Interviewer: The target is a Sigma-70 family RNA polymerase sigma factor from Eubacteriales, possibly a single domain of it.

Target sequence: MDIGKEAFCDYIEQYQRRMFRVARGILYHDEDAEDAVGESILKAYEKRNQLKNPDKFRPWIMKIVVHESYRIARKRGRTDYLEDSPGTEIPTEDSHYELWDLVNTLDEEFRVVTILFYYEDLSLKEIGMILDIPVGTVKSRLTRARAKLKHLI

Starting minibinder: MKFTLEELKELFKKYKEFDSIKERVAFIRELYFELFEILMSIDKSEDKKEREELIELFKEVWKEYFRLYIELEEEQ

Here is the predicted structure of the unmutated complex.
């Protein structure tokens, strides 16, 4: 079914907080993550006819968000694996963000798969397609992420 | 009805005239829709400079909408 403007905007409204969370897992600054999501919305609308099955909206939109976030990260000239203090930007809000704070201490490759799997509820196969990596790599990164988080809880 | 870029910028400023967060969200959501419609109509005809300015305005409107949307959800 062809996605109309109103239906598309309803989908974005449903997912925009999640899109921001994914972008923020890659980008250290709120402003950059907002830019990534804004660009993702425009690109998603341009490409909306590529989405043949509405049930696939979540993995489809998250792939666009991830792509835009890495594009912005590359323009900054640094990636998380080169950071002095990876994931050190901590929300100043209430204690309900305790797990999120721990996830943000992970190196980028572990943090991103953790967000996509646990927060966005994407399958291993979907995550592999989104990140352009083999499913086995997704599995090993999740196993190592869980081990790191276990020592912090 | 079609709006000029300057008219859209003036409309964006007006959301602050509403007292309730719910009214502000409703207003800015409609502006977001209008910007979407306009960007869709010009992406093939390409006044590149005008298109770039509209994209920047769209991102500004969406950022404010997103911030108000989050505030509204926390209020409820």
């Amino acid at each position: 079914m062809d996605i109309g403007k109103e239906a598309f905007c309803d989908y974005i409204e449903q997912y925009q907080r999640r899109m921001f969370r994914v972008a923020r897992g890659i980008l250290y600054h709120d402003e950059d993550a907002e830019d990534a999501v804004g660009e993702s919305i425009l690109k998603a609308y341009e490409k909306r006819n590529q989405l043949k099955n509405p049930d696939k909206f979540r993995p489809w939109i998250m792939k666009i968000v991830v792509h835009e976030s890495y594009r912005i990260a590359r323009k900054r000239g640094r990636t998380d694996y080169l950071e002095d203090s990876p994931g050190t930007e901590i929300p100043t809000e209430d204690s309900h963000y305790e797990l999120w704070d721990l996830v943000n201490t992970l190196d980028e490759e572990f943090r991103v798969v953790t967000i996509l799997f646990y927060y966005e509820d994407l399958s291993l196969k979907e995550i592999g397609m989104i990140l352009d990596i083999p499913v086995g790599t997704v599995k090993s990164r999740l196993t190592r992420a869980r081990a790191k988080l276990k020592h912090l809880i | 009805m079609k709006f000029t870029l300057e008219e859209l910028k003036e409309l964006f400023k007006k959301y602050k005239e509403f007292d309730s967060i719910k009214e502000r969200v409703a207003f800015i959501r409609e502006l977001y829709f209008e910007l979407f419609e306009i960007l869709m109509s010009i992406d093939k005809s390409e006044d590149k400079k005008e298109r770039e300015e509209l994209i920047e305005l769209f991102k500004e409107v969406w950022k404010e909408y997103f911030r108000l949307y989050i505030e509204l959800e926390e209020e409820q």

Designer: All structures and binding effects discussed here are computed predictions, not measurements.

Interviewer: The first trial is E37F in the binder. What happens?

Designer: It is predicted to be harmless, with no real gain, so the starting design remains the current lead. On the binder's second helix, E37 packs against target K5 and forms a salt bridge with it. Phenylalanine keeps only the packing, but binder F36 and S41 pick up contacts with K5, which may compensate.

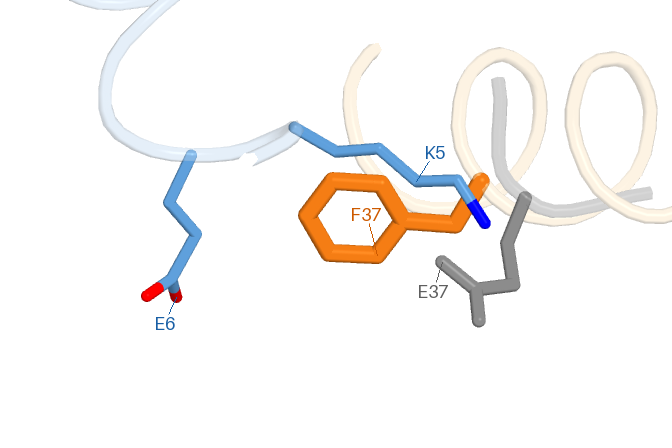
E37F beside target K5 and E6, with the old side chain gray, the new one orange and target residues blue. In every panel, a dashed line is a polar contact in that particular model; the text counts only contacts that most of the models share.

Interviewer: What about F66I?

Designer: That is predicted to be very harmful, and we drop it. F66, on the third helix, lies against target Q16, R17 and F20. With isoleucine, the binder has no reliable placement on the target. A short, branched side chain probably cannot cover the surface the ring does.

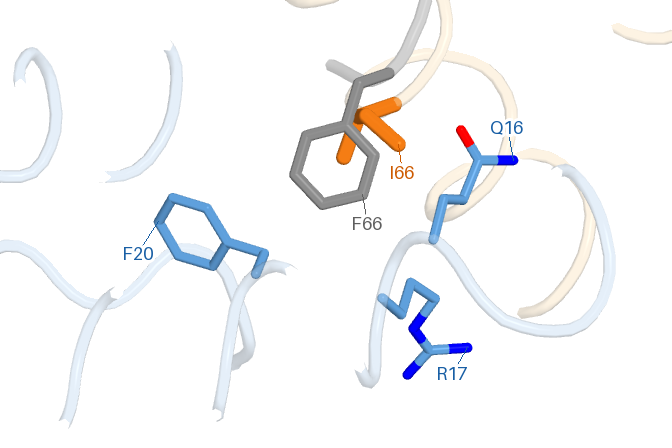
F66I with target Q16, R17 and F20.

Interviewer: And R29M+W62R?

Designer: The pair is predicted to be severely harmful and is discarded. Binder R29 forms salt bridges with target D10 and E13, while binder W62 hydrogen-bonds to target Q16 and rests on E34, V37, G38 and I41. Methionine removes a complementary charge, and arginine brings a charge to a partly nonpolar patch. No convincing complex emerges, and either mutation could be responsible.

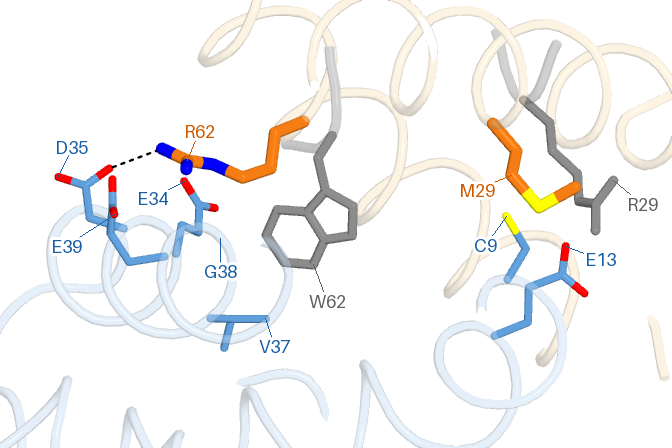
R29M+W62R near target C9, E13, E34, V37 and G38.

Interviewer: How does M40K+F66I fare?

Designer: It too is predicted to be very harmful, so the current lead stands. Binder M40 normally packs on target Y45, but this variant's placement is too uncertain to describe new contacts. F66I does comparable damage alone, so we learn little about the lysine.

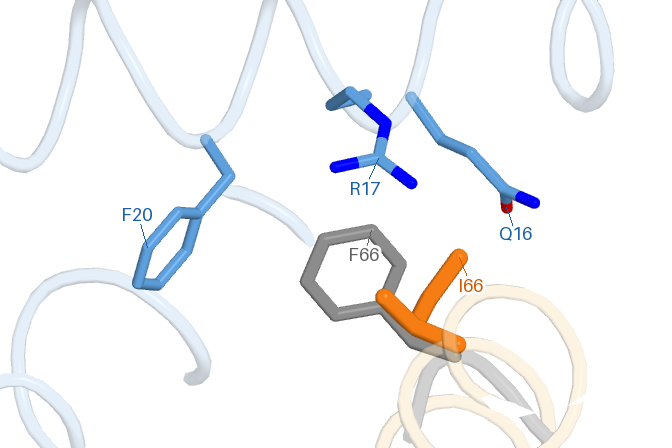
F66I with target Q16, R17 and F20, the variant laid onto the earlier design's pose.

Interviewer: Next is F33Y.

Designer: This is predicted to be harmless but no advance, and is not kept. F33, on the second helix, touches target K5, E6 and C9, whereas tyrosine retains only C9. The other ring contacts apparently contribute little.

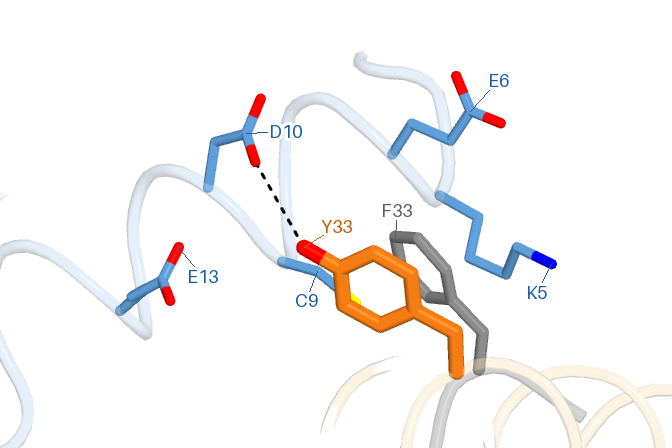
F33Y with target K5, E6, C9, D10 and E13.

Interviewer: What does F66L do?

Designer: Leucine is predicted to be highly harmful, and F66 stays. As with isoleucine, the model cannot settle on a binding position. Both replacements are hydrophobic, so the target's Q16, R17 and F20 seem to need the ring's size or flat shape.

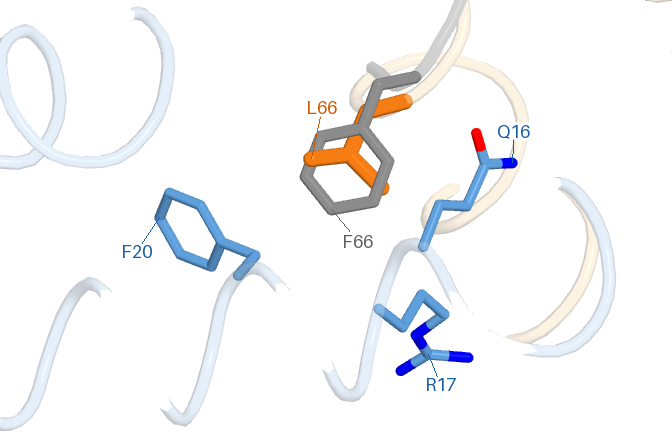
F66L with target Q16, R17 and F20.

Interviewer: And F36M+E37W?

Designer: Together they are predicted to be harmful, and neither goes forward. Binder F36 sits among target F8, C9, I41 and Y45; methionine keeps only F8 and Y45. Tryptophan packs on target K5 without the salt bridge, and binder R51 loses its pairing with target E46. Thinner hydrophobic packing is a plausible cause, though the mutations' effects cannot be separated.

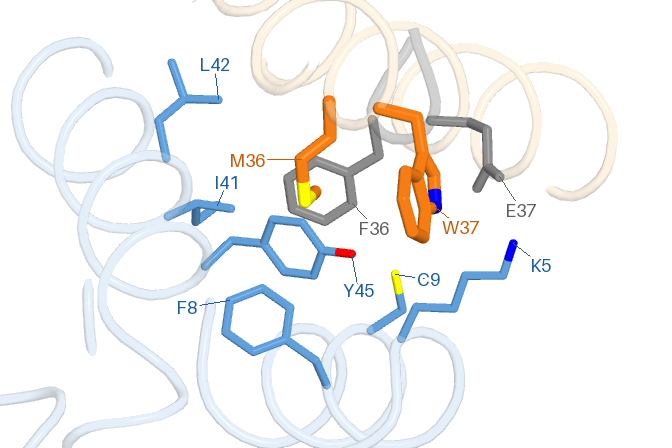
F36M+E37W with target K5, F8, C9, I41, L42 and Y45.

Interviewer: What is the result for F58Q?

Designer: It is predicted to be very harmful, so we keep F58. That ring on the third helix packs against target I41 and L42, and with glutamine no dependable complex is modelled. A polar amide is probably a poor partner for those nonpolar side chains.

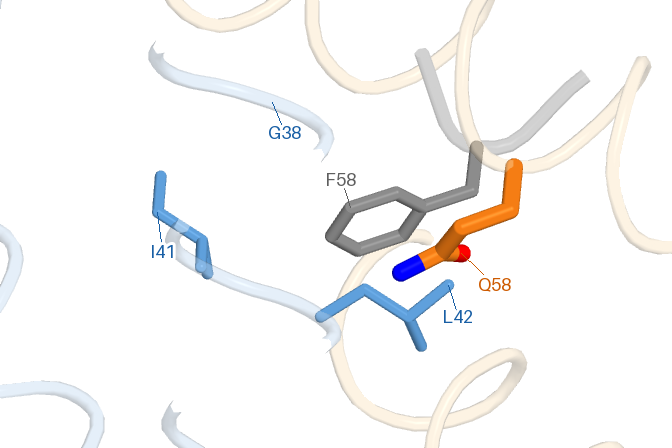
F58Q with target G38, I41 and L42.

Interviewer: How about E73Y?

Designer: Tyrosine is predicted to be harmful and is set aside. Near the end of the third helix, E73 forms a salt bridge with target R17. Tyrosine makes no lasting contact with the target, so the lost charge pair likely explains the decline.

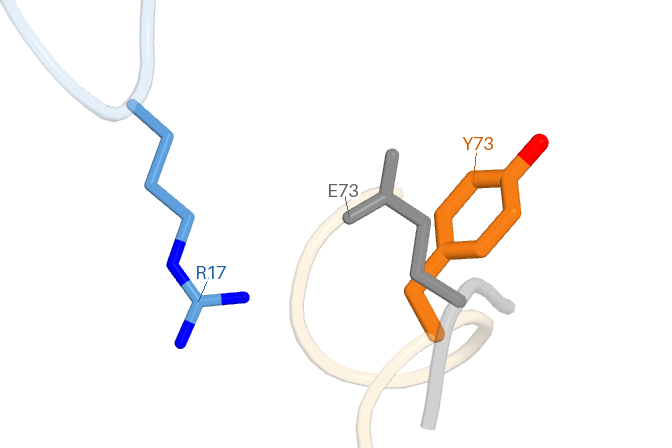
E73Y with target R17.

Interviewer: Now F33G.

Designer: This one is predicted to be helpful and becomes the current lead. The ring's packing on target K5, E6 and C9 is gone, with glycine only grazing K5 and C9. However, binder R29 now pairs with target E6 and packs on C9, and binder E34 forms a salt bridge with target K5. Removing the ring may give these charged neighbors room that neither phenylalanine nor tyrosine allows.

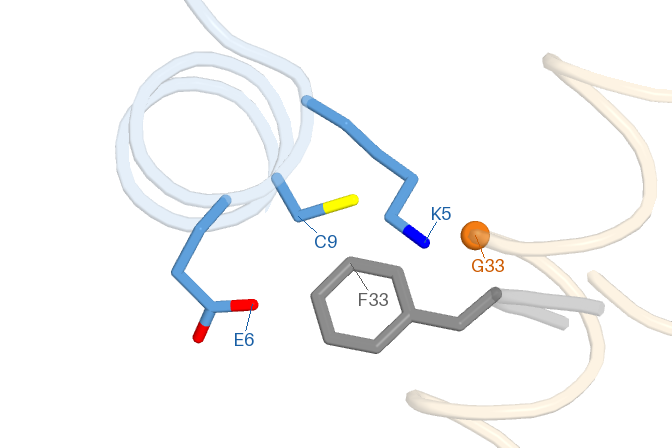
F33G with target K5, E6 and C9.

Interviewer: What does E37D+L39I do on that background?

Designer: The combination is predicted to be helpful, and both mutations join the current lead. By this point binder E37 merely packs on target K5. The shorter aspartate keeps that contact, restores the salt bridge and hydrogen-bonds to target Y45. Binder position 39 only brushes target L42 with either side chain. Elsewhere, binder K44 pairs with target E46, and binder F36 and F58 gain packing. The contacts point toward aspartate, but neither mutation is tested alone.

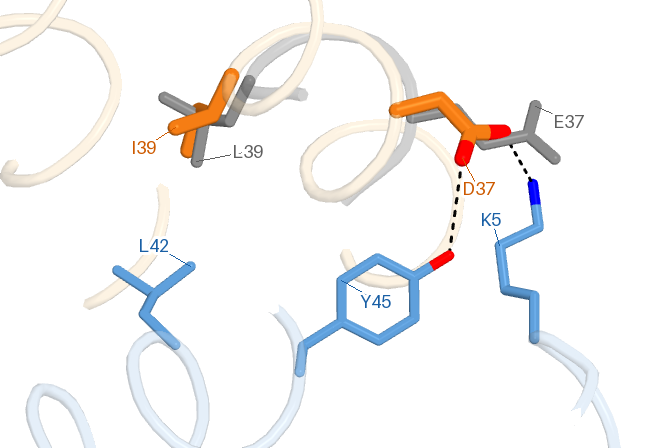
E37D+L39I with target K5, L42 and Y45.

Interviewer: And K63R?

Designer: It is predicted to be harmless, leaving the current lead unchanged. From the third helix, lysine and arginine each pack on target E34 and form a salt bridge with it, so they appear interchangeable here.

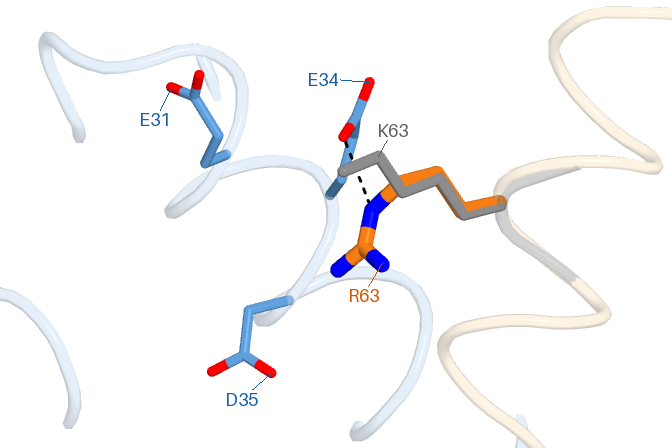
K63R with target E31, E34 and D35.

Interviewer: What comes of I55V?

Designer: Valine is predicted to be harmless, though with no benefit to carry forward. This third-helix position packs on target L42 either way, suggesting that isoleucine's extra carbon is dispensable.

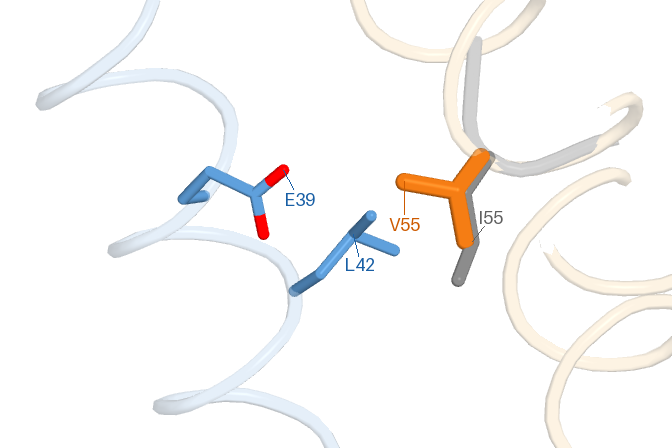
I55V with target E39 and L42.

Interviewer: How does F36L turn out?

Designer: Leucine is predicted to be helpful, giving a new current lead. It keeps the ring's contacts with target F8, I41, L42 and Y45 but gives up K5 and C9, and binder K63 loses its salt bridge to target E34. Those losses do not explain a gain. Perhaps leucine fits this hydrophobic patch more comfortably, and unlike methionine in the earlier pair, it still reaches I41.

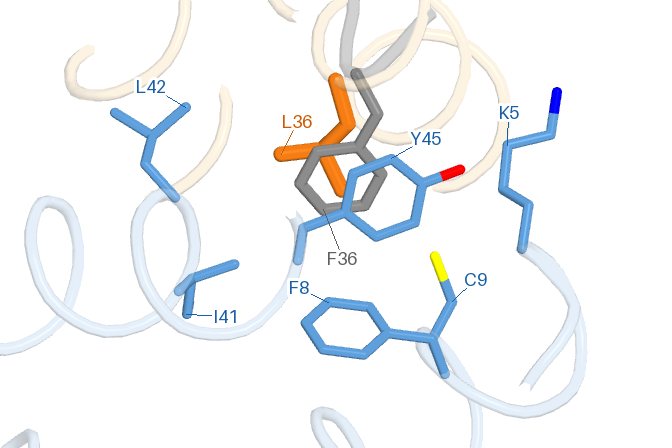
F36L with target K5, F8, C9, I41, L42 and Y45.

Interviewer: What about E74D?

Designer: The swap is predicted to be harmless, nothing more, and is not adopted. Binder E74, near the chain's end, has no persistent target contact, while aspartate forms a salt bridge with target R17. Binder E73 already pairs with that arginine, so another acid may add little.

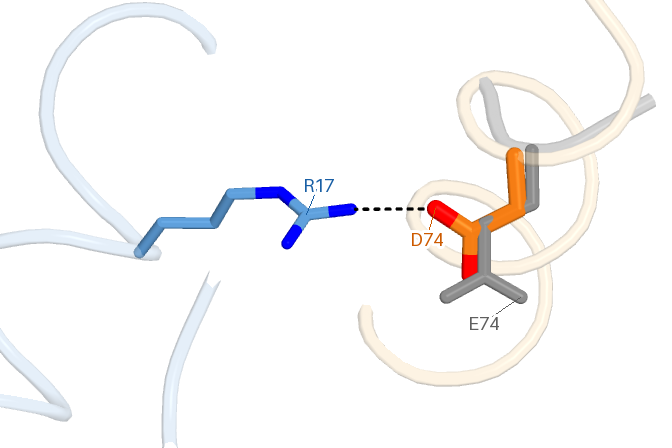
E74D with target R17.

Interviewer: And R29K?

Designer: Lysine is predicted to be harmless but no better, so R29 stays. Arginine forms salt bridges with target E6, D10 and E13 and hydrogen-bonds to the E6 backbone. Lysine loses E6 but holds D10 and E13 and still packs on target C9, which seems sufficient.

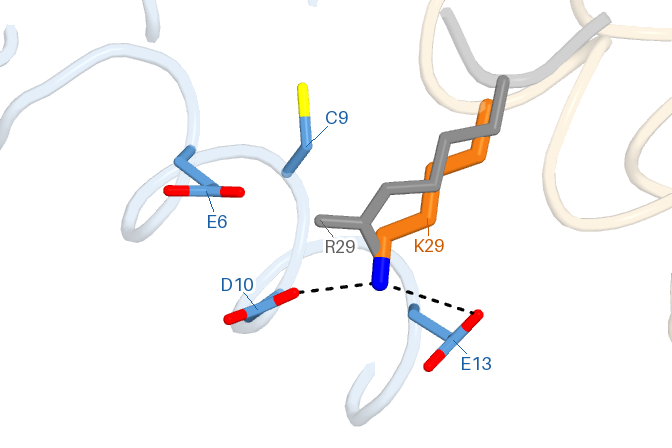
R29K with target E6, C9, D10 and E13.

Interviewer: Which design is best overall?

Designer: The one carrying F33G+F36L+E37D+L39I. Its predicted binding is far better than the starting design's, and its interface is modelled with confidence.

Final sequence: MKFTLEELKELFKKYKEFDSIKERVAFIRELYGELLDIIMSIDKSEDKKEREELIELFKEVWKEYFRLYIELEEEQ

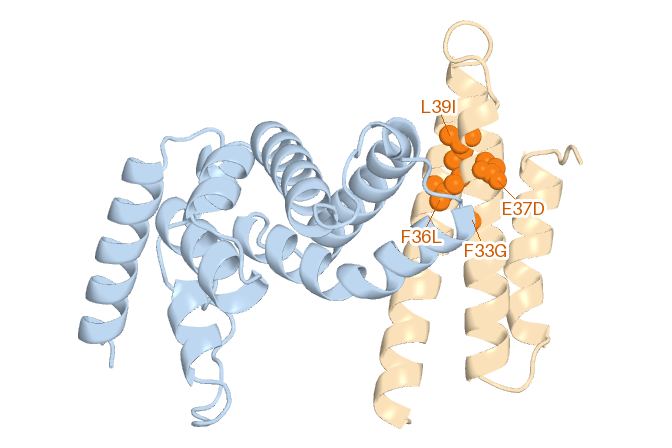
The whole final complex, target pale blue and binder pale orange, with side chains that differ from the start as orange spheres.

Interviewer: So what does this target want from a binder?

Designer: The predictions favor large hydrophobic side chains on the third helix: F66 against target Q16, R17 and F20, and F58 against target I41 and L42. Binder W62 also covers much of the site, though it is changed only alongside R29. On the second helix they favor less bulk, with glycine at 33 and leucine at 36, the latter facing target F8, I41, L42 and Y45.

Around that packing, they favor complementary charges: arginine or lysine at binder 29 for target D10 and E13, and glutamate at binder 73 for target R17. Aspartate at 37, introduced together with I39, appears to suit target K5 and Y45. Binder positions 55, 63 and 74 tolerate conservative swaps.

The changes to avoid, on these predictions, are leucine or isoleucine at 66, glutamine at 58, tyrosine at 73, and the pairs R29M+W62R and F36M+E37W.